Mutating a minibinder against a bacterial ArsR family transcriptional regulator

The target is a bacterial transcriptional regulator of the ArsR family.

Target sequence: MSTAARALPHPDLVDVDLPQVLFALSDPTRLHLVRELDAQGPLSVAQCQAAGGDVPKSTFSHHLRTLREAGLIWSIPDGRRRTIELRRDDVDHRFPGLLAAVLATGRGGATAPDLPDLTPAPSRSASTVRATS

Starting binder: SKEEEEILKEVKKIAKTIKNDEDMIKFLGEVYEDLKKRGFDDPEFMIKLLKVFSEVAEEKKKKKKQ

Folding the sequences together gives this model.
Amino acid sequence: MSTAARALPHPDLVDVDLPQVLFALSDPTRLHLVRELDAQGPLSVAQCQAAGGDVPKSTFSHHLRTLREAGLIWSIPDGRRRTIELRRDDVDHRFPGLLAAVLATGRGGATAPDLPDLTPAPSRSASTVRATS
Amino acid sequence: SKEEEEILKEVKKIAKTIKNDEDMIKFLGEVYEDLKKRGFDDPEFMIKLLKVFSEVAEEKKKKKKQ
Repeated sequence: MSTAARALPHPDLVDVDLPQVLFALSDPTRLHLVRELDAQGPLSVAQCQAAGGDVPKSTFSHHLRTLREAGLIWSIPDGRRRTIELRRDDVDHRFPGLLAAVLATGRGGATAPDLPDLTPAPSRSASTVRATS
Repeated sequence: SKEEEEILKEVKKIAKTIKNDEDMIKFLGEVYEDLKKRGFDDPEFMIKLLKVFSEVAEEKKKKKKQ
């Protein structure tokens, strides 16, 4: 056991390298969870599982471990529950700009901010603007 | 799709020329922004993109030991 009583082991970010962090983010469920943690702050394990959708419980536990071992999350005991939170400051310090790059795009559950010229994808409806004739 | 595979291949090629983590992350951010602007923001594609960066970064870690 590498931590104080009741804590899971969490790596020092100096022991985590970029390929491991990128691998941890390269899964739809894990990336979505990280985005939810960024947007909402700390969540319970149950809230994270709900955000993860249809994955089996054992797969979900593996996802949380992968994120924790990559230094992306804290998994902190909170009485009989466990709170999950993004290690944003640690990751930003170790890999400046990484989370900003990966998370700024969040598929909007909310209306995404308008990025210039993002909308006209090939087969997507282009904005039919009032400026058209 | 074939278009997505070509993009991933080109991104990988460029990423291999990058020598440090800071520039790699900067390039990742630029690619993400560019692909969103072009409408390639499908979550599965963005995941494949992250996998490419992970692979390249791992290759550079191996060479850094030299």

All structures and changes in binding described here are computed predictions, and none has been confirmed by measurement.

Variant 1. Relative to the starting design, our first incumbent, Ile47→Glu with Glu58→Asp is predicted to strongly disfavor complex formation. Binder Ile47, in helix 3, rests against target Ser26, Asp27, Pro28 and Leu31. Glutamate loses Leu31 and the binder shifts, while Asp58 keeps the existing contact with target Pro19. Placing a carboxylate in a partly nonpolar site beside an aspartate is the likelier cost, although the mutations are not separated.

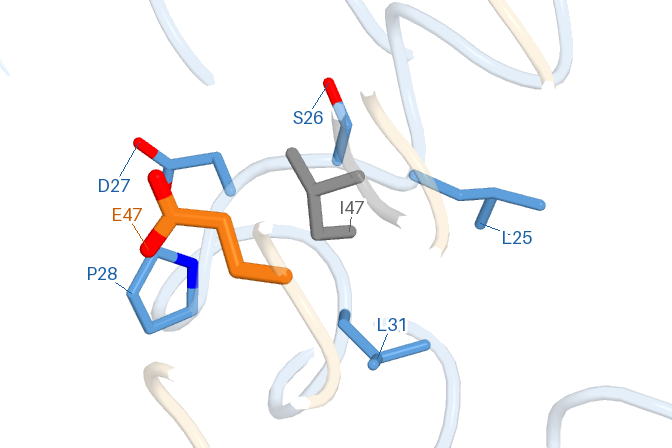
Ile47→Glu beside target Ser26, Asp27, Pro28 and Leu31, with the old side chain gray, the new one orange and target residues blue. Only one of the repeated predictions is pictured each time, with dashes for its possible hydrogen bonds; the text goes by what most predictions agree on, which may be fewer bonds.

Variant 2. For Gly29→Leu with Lys37→Arg, the predicted verdict is a much impaired binder. Both positions lie in helix 2, where Gly29 only grazes target Ala101 and Lys37 has no consistent partner. The variant cannot be placed reliably on the target, and these sparse contacts do not explain why.

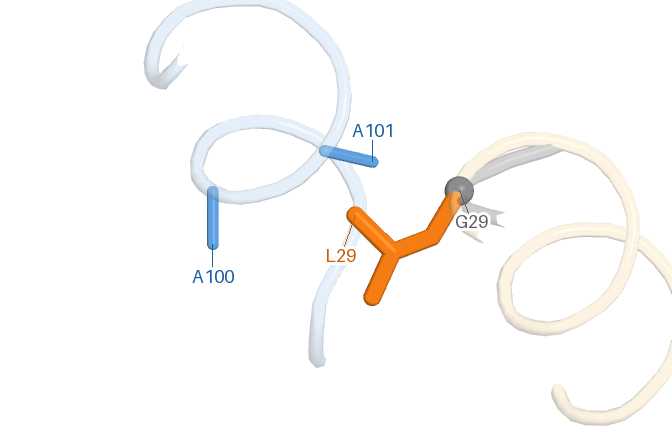
Gly29→Leu near target Ala100 and Ala101, overlaid on the earlier pose.

Variant 3. With Ile25→Trp and Leu28→Lys, modelled association is strongly disfavored relative to the incumbent. Binder Ile25, in helix 2, nestles among target Leu18, Phe95, Gly97 and Leu98, while Leu28 skims Leu22, Leu98, Ala101 and Val102. No dependable binding arrangement emerges. Tryptophan may be too large for this hydrophobic patch, and lysine may pay for burying its charge.

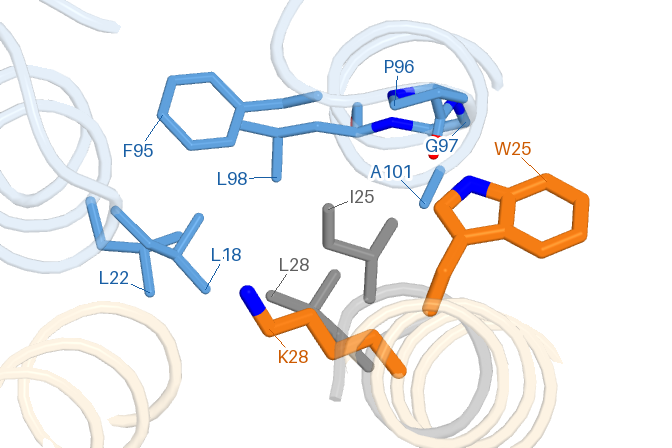
Ile25→Trp and Leu28→Lys near target Leu18, Leu22, Phe95 and Leu98, overlaid on the earlier pose.

Variant 4. Tyr32→Leu with Arg38→Lys is predicted to favor complex formation. In helix 2, tyrosine touches target Ala101 and Val102, whereas leucine keeps only Ala101. Position 38 merely brushes the target's tail before and after. The binder resettles, bringing its Met46 against target Leu31, Arg35 and Val102. The smaller leucine may permit this seating, though Lys38 could contribute. This variant becomes the incumbent.

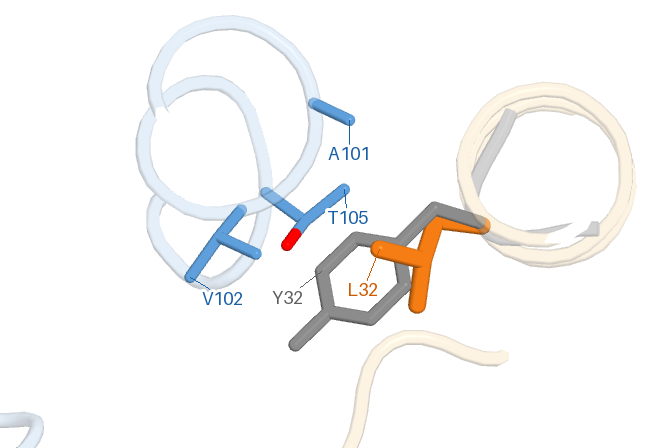
Tyr32→Leu with target Ala101, Val102 and Thr105, the old binder overlaid on the new pose.

Variant 5. Asp21→Lys with Ile25→Val yields an impaired binder in the prediction. Lys21, in helix 2, still touches target Leu18 and forms a salt bridge with Asp17, but it approaches the positive Arg94, and binder Lys61 loses its own bridge to Asp17. Valine keeps Leu18 and Leu98 but no longer reaches Phe95 or Gly97. Binder Met46 also leaves target Arg35. The new salt bridge thus seems only to replace an old one, while packing thins.

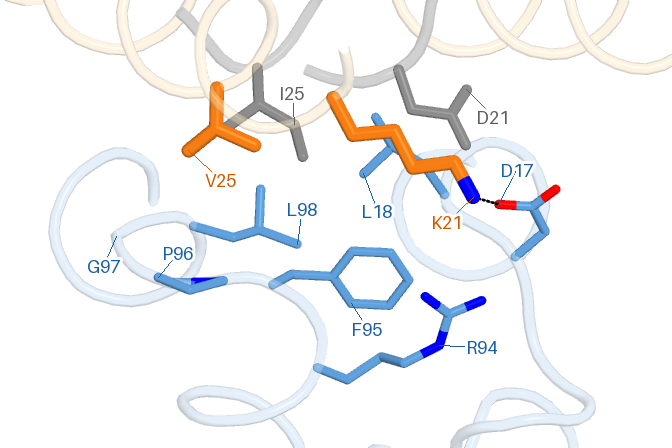
Ile25→Val and Asp21→Lys with target Asp17, Leu18, Arg94, Phe95 and Leu98.

Variant 6. For the binder carrying Lys36→Tyr, computed association is disfavored. In the incumbent, this helix 2 lysine donates a hydrogen bond to the backbone of target Ala104. Tyrosine instead lies against Thr105 and Gly106. The binder moves, its Leu35 meeting target Leu118 and its Lys61 slipping off Pro19. A flexible, positive side chain may suit this helix end better than a rigid ring.

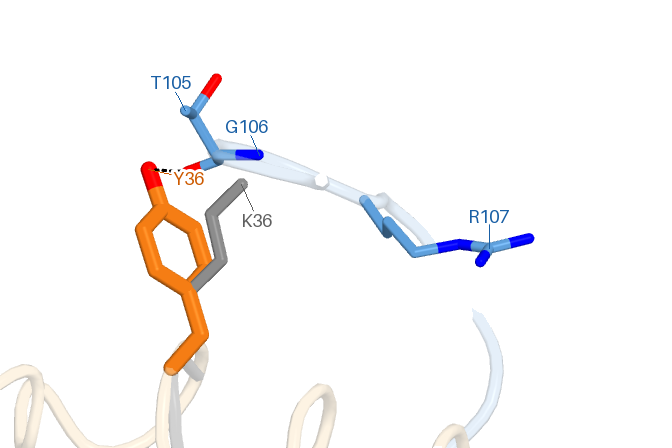
Lys36→Tyr with target Thr105, Gly106 and Arg107, the old binder overlaid on the new pose.

Variant 7. Pro43→His with Met46→Val is expected to favor complex formation. Pro43, early in helix 3, has no regular partner, but histidine packs against target Pro28, Leu31 and His32 and hydrogen-bonds to the Pro28 backbone. Valine gives up methionine's contacts with Leu31, Arg35 and Val102, keeping Thr105. Binder Leu32 and Asp41 also reach Thr105, and Asp41 bonds to the Gly106 backbone. The histidine's ring and polar nitrogen plausibly help, but credit belongs to the pair, and both are carried forward.

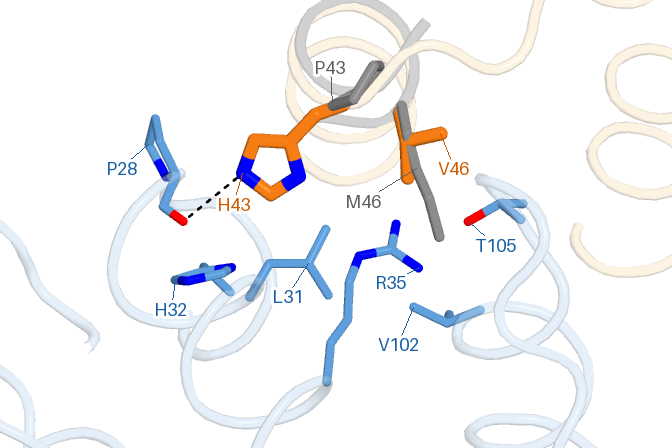
Met46→Val and Pro43→His with target Pro28, Leu31, His32, Arg35 and Thr105.

Variant 8. Ser54→Leu gives a binder predicted to be improved. The serine, in helix 3, touches target Leu22 and hydrogen-bonds to the Pro19 backbone. Leucine forfeits that bond but spreads across Pro19, Leu22 and Phe23. Covering this nonpolar surface appears to be worth more than the hydrogen bond. Here the gain can be assigned to a single mutation, and Leu54 joins the incumbent.

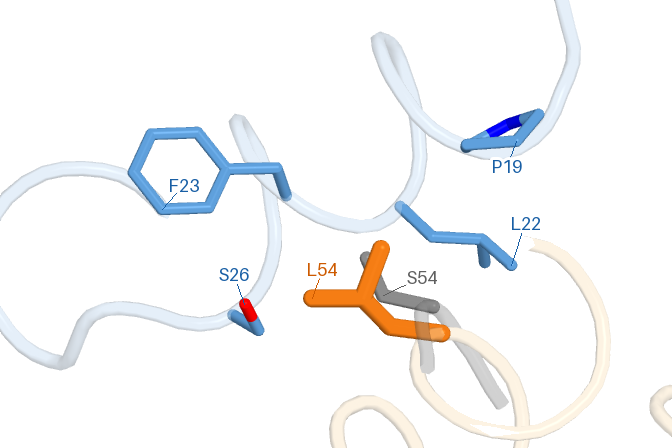
Ser54→Leu with target Pro19, Leu22, Phe23 and Ser26.

Variant 9. With His43→Asn and Val46→Tyr, predicted association falls below the incumbent's. Asparagine hydrogen-bonds to target Arg35 but abandons histidine's hold on Pro28, Leu31 and His32. Tyrosine presses on Thr105, which valine now only grazes. Binder Asp41 loses Thr105 and Gly106, and Leu50 loses Ser26, although Ile25 gains Gly97. Either the loss of the histidine ring or crowding by tyrosine could be responsible.

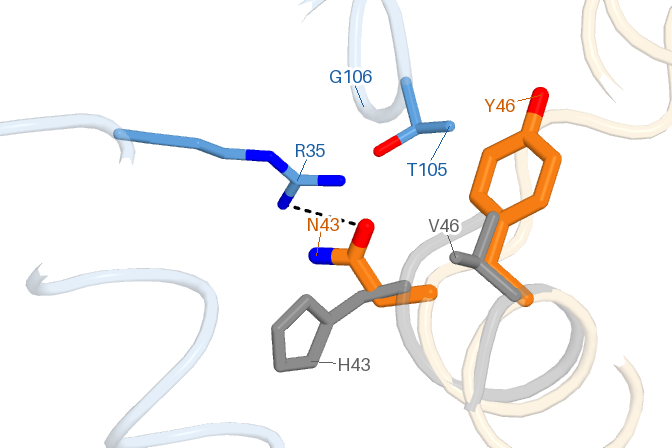
His43→Asn and Val46→Tyr with target Arg35, Thr105 and Gly106, the old binder overlaid on the new pose.

Variant 10. Leu8→Lys seems, in the model, to leave complex formation unaffected. Neither side chain at this helix 1 position makes lasting contact with the target, which probably explains the tolerance. Binder Ile25 picks up target Gly97 without evident benefit, and the incumbent stays.

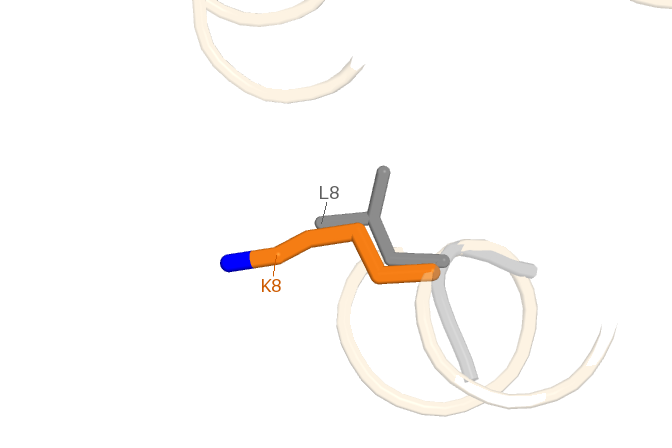
Leu8→Lys, with no target residue close enough to draw.

Variant 11. For Leu32→Tyr with Lys36→Glu, the computed verdict is an impaired binder. Leu32 now spans target Ala101, Val102 and Thr105, whereas tyrosine keeps only Thr105. Glu36 also meets Thr105, replacing lysine's faint touch on Ala104. The binder shifts and gains contacts elsewhere, including a hydrogen bond from its His43 to target Arg35, but its Asp41 loses the bond to Gly106. This agrees with variant 4 in suggesting leucine at 32, though the charge reversal at 36 may also matter.

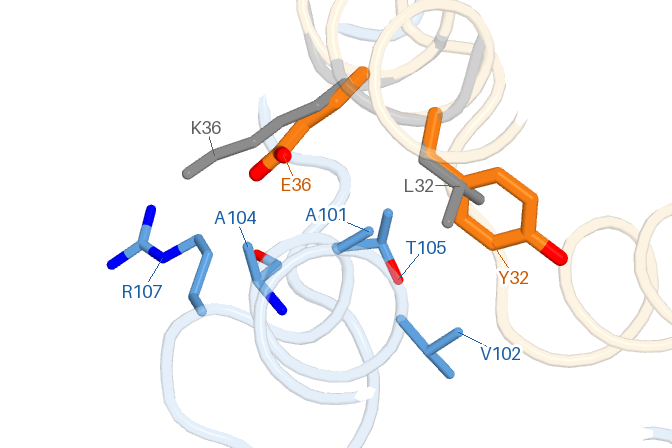
Leu32→Tyr and Lys36→Glu with target Ala101, Val102, Ala104 and Thr105, the old binder overlaid on the new pose.

Variant 12. With Asn20→Thr, expected association is on par with the incumbent's. One small polar residue replaces another in a binder loop, and neither engages the target consistently. The mutation is not kept.

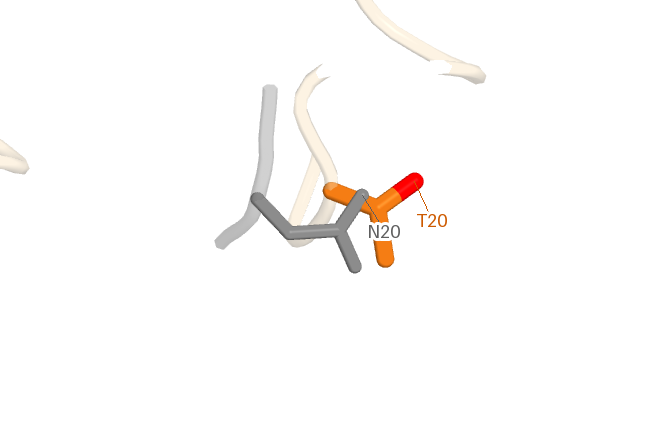
Asn20→Thr, with no target residue near enough to show.

Variant 13. Gly29→Lys with Lys51→Gln is predicted to leave complex formation about unchanged. Lys29 lies along target Gly97 and Ala101, and Gln51, in helix 3, turns a packing contact with Ser26 into a hydrogen bond to its backbone. As the binder shifts, its Leu50 reaches target Val102, and its Lys36 bonds to Ala104 but nears the positive Arg107. Gains and costs may cancel, and the incumbent stands. Position 29 can evidently hold a long side chain, so bulk alone is unlikely to explain variant 2.

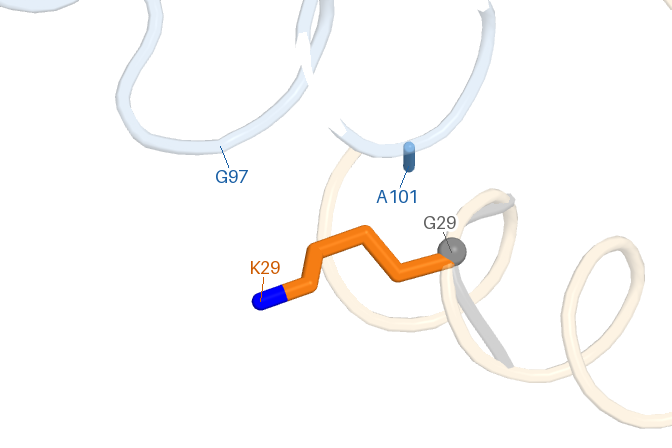
Gly29→Lys with target Gly97 and Ala101, the old binder overlaid on the new pose.

Variant 14. Asp21→Phe with Ala57→Leu gives a severely impaired binder in the prediction. Despite being hydrophobic, phenylalanine makes less contact with target Leu18 than aspartate does. In helix 3, Ala57 sits against target Pro19, and leucine extends to Leu18 as well. Both larger side chains therefore arrive at the same corner of the target and may crowd it.

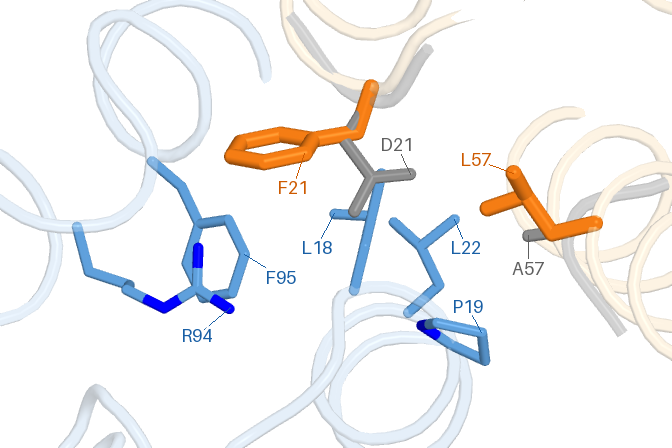
Ala57→Leu and Asp21→Phe with target Leu18, Pro19, Leu22 and Phe95.

Variant 15. For the binder carrying Leu50→Phe, modelled association is strongly disfavored. Leu50, in helix 3, rests on target Leu25 and Ser26, and phenylalanine adds Leu31 and Val102. Binder Lys36 gains a bond to target Ala104, while Asp41 loses its bond to Gly106. The contacts alone do not account for so large a drop, but the ring may be too bulky for this central site. Touching more residues need not mean fitting better.

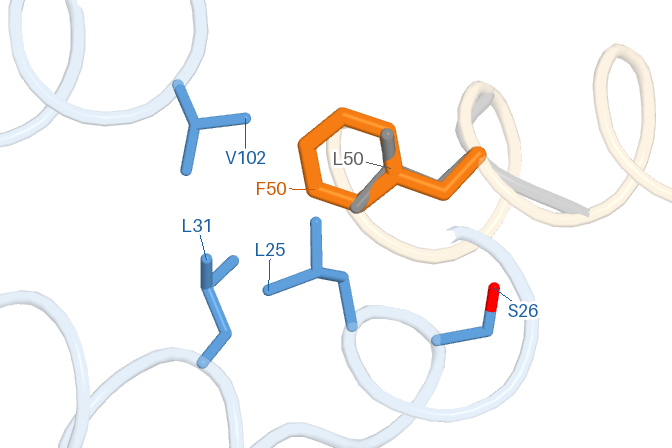
Leu50→Phe with target Leu25, Ser26, Leu31 and Val102, the old binder overlaid on the new pose.

Variant 16. Asp41→Asn with Ala57→Ile is predicted to strongly disfavor complex formation. In the binder's loop, asparagine preserves the backbone hydrogen bond with target Gly106 but loses the packing against Thr105. Binder His43 gains a bond to target Arg35. Ile57, like Leu57 before it, reaches past Pro19 to Leu18. The repeated pattern suggests limited room at 57, although neither variant changes that position alone.

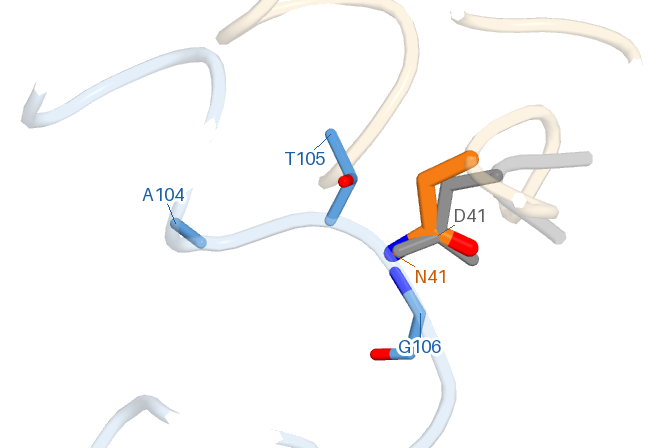
Asp41→Asn with target Ala104, Thr105 and Gly106.

The best design overall is variant 8, which carries Tyr32→Leu, Arg38→Lys, Pro43→His, Met46→Val and Ser54→Leu. It is predicted to bind far better than the starting design, with a confidently modelled interface.

Final binder: SKEEEEILKEVKKIAKTIKNDEDMIKFLGEVLEDLKKKGFDDHEFVIKLLKVFLEVAEEKKKKKKQ

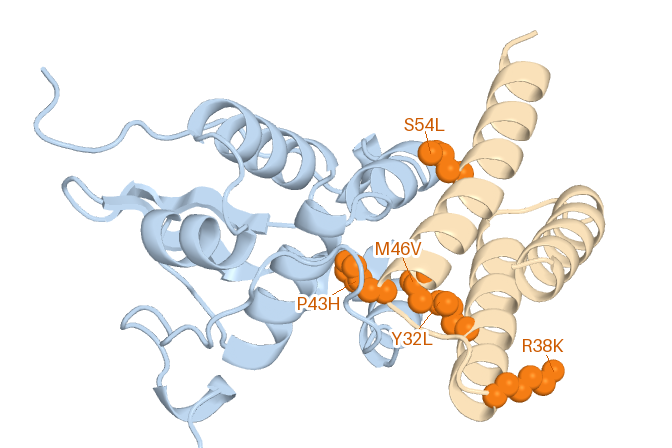
The final complex, with the target pale blue, the binder pale orange and side chains that differ from the start as orange spheres.

The predictions favor a binder that covers this target's nonpolar surface with medium-sized aliphatic side chains from helices 2 and 3. Binder Ile25 sits on target Leu18, Phe95 and Leu98, with Asp21 and Met24 also against Leu18, and Leu32 covers Ala101, Val102 and Thr105. Along helix 3, binder Ile47 spans target Ser26 to Pro28 and Leu31, Leu50 meets Leu25 and Ser26, and Leu54 covers Pro19, Leu22 and Phe23. The clearest single preferences are leucine over serine at 54 and leucine over phenylalanine at 50.

Around this core, the models favor a few well-placed polar groups: binder His43 at target Pro28 and His32, paired with a small Val46, the Asp41 backbone at Gly106, and Lys61 opposite Asp17. Binder positions 8 and 20 appear tolerant. The predictions argue against phenylalanine at 50 and tyrosine at 36. Less firmly, since these mutations came in pairs, they also argue against charge at 28 or 47, a larger or smaller residue at 25, tyrosine at 32 or 46, replacing Asp21, and enlarging Ala57.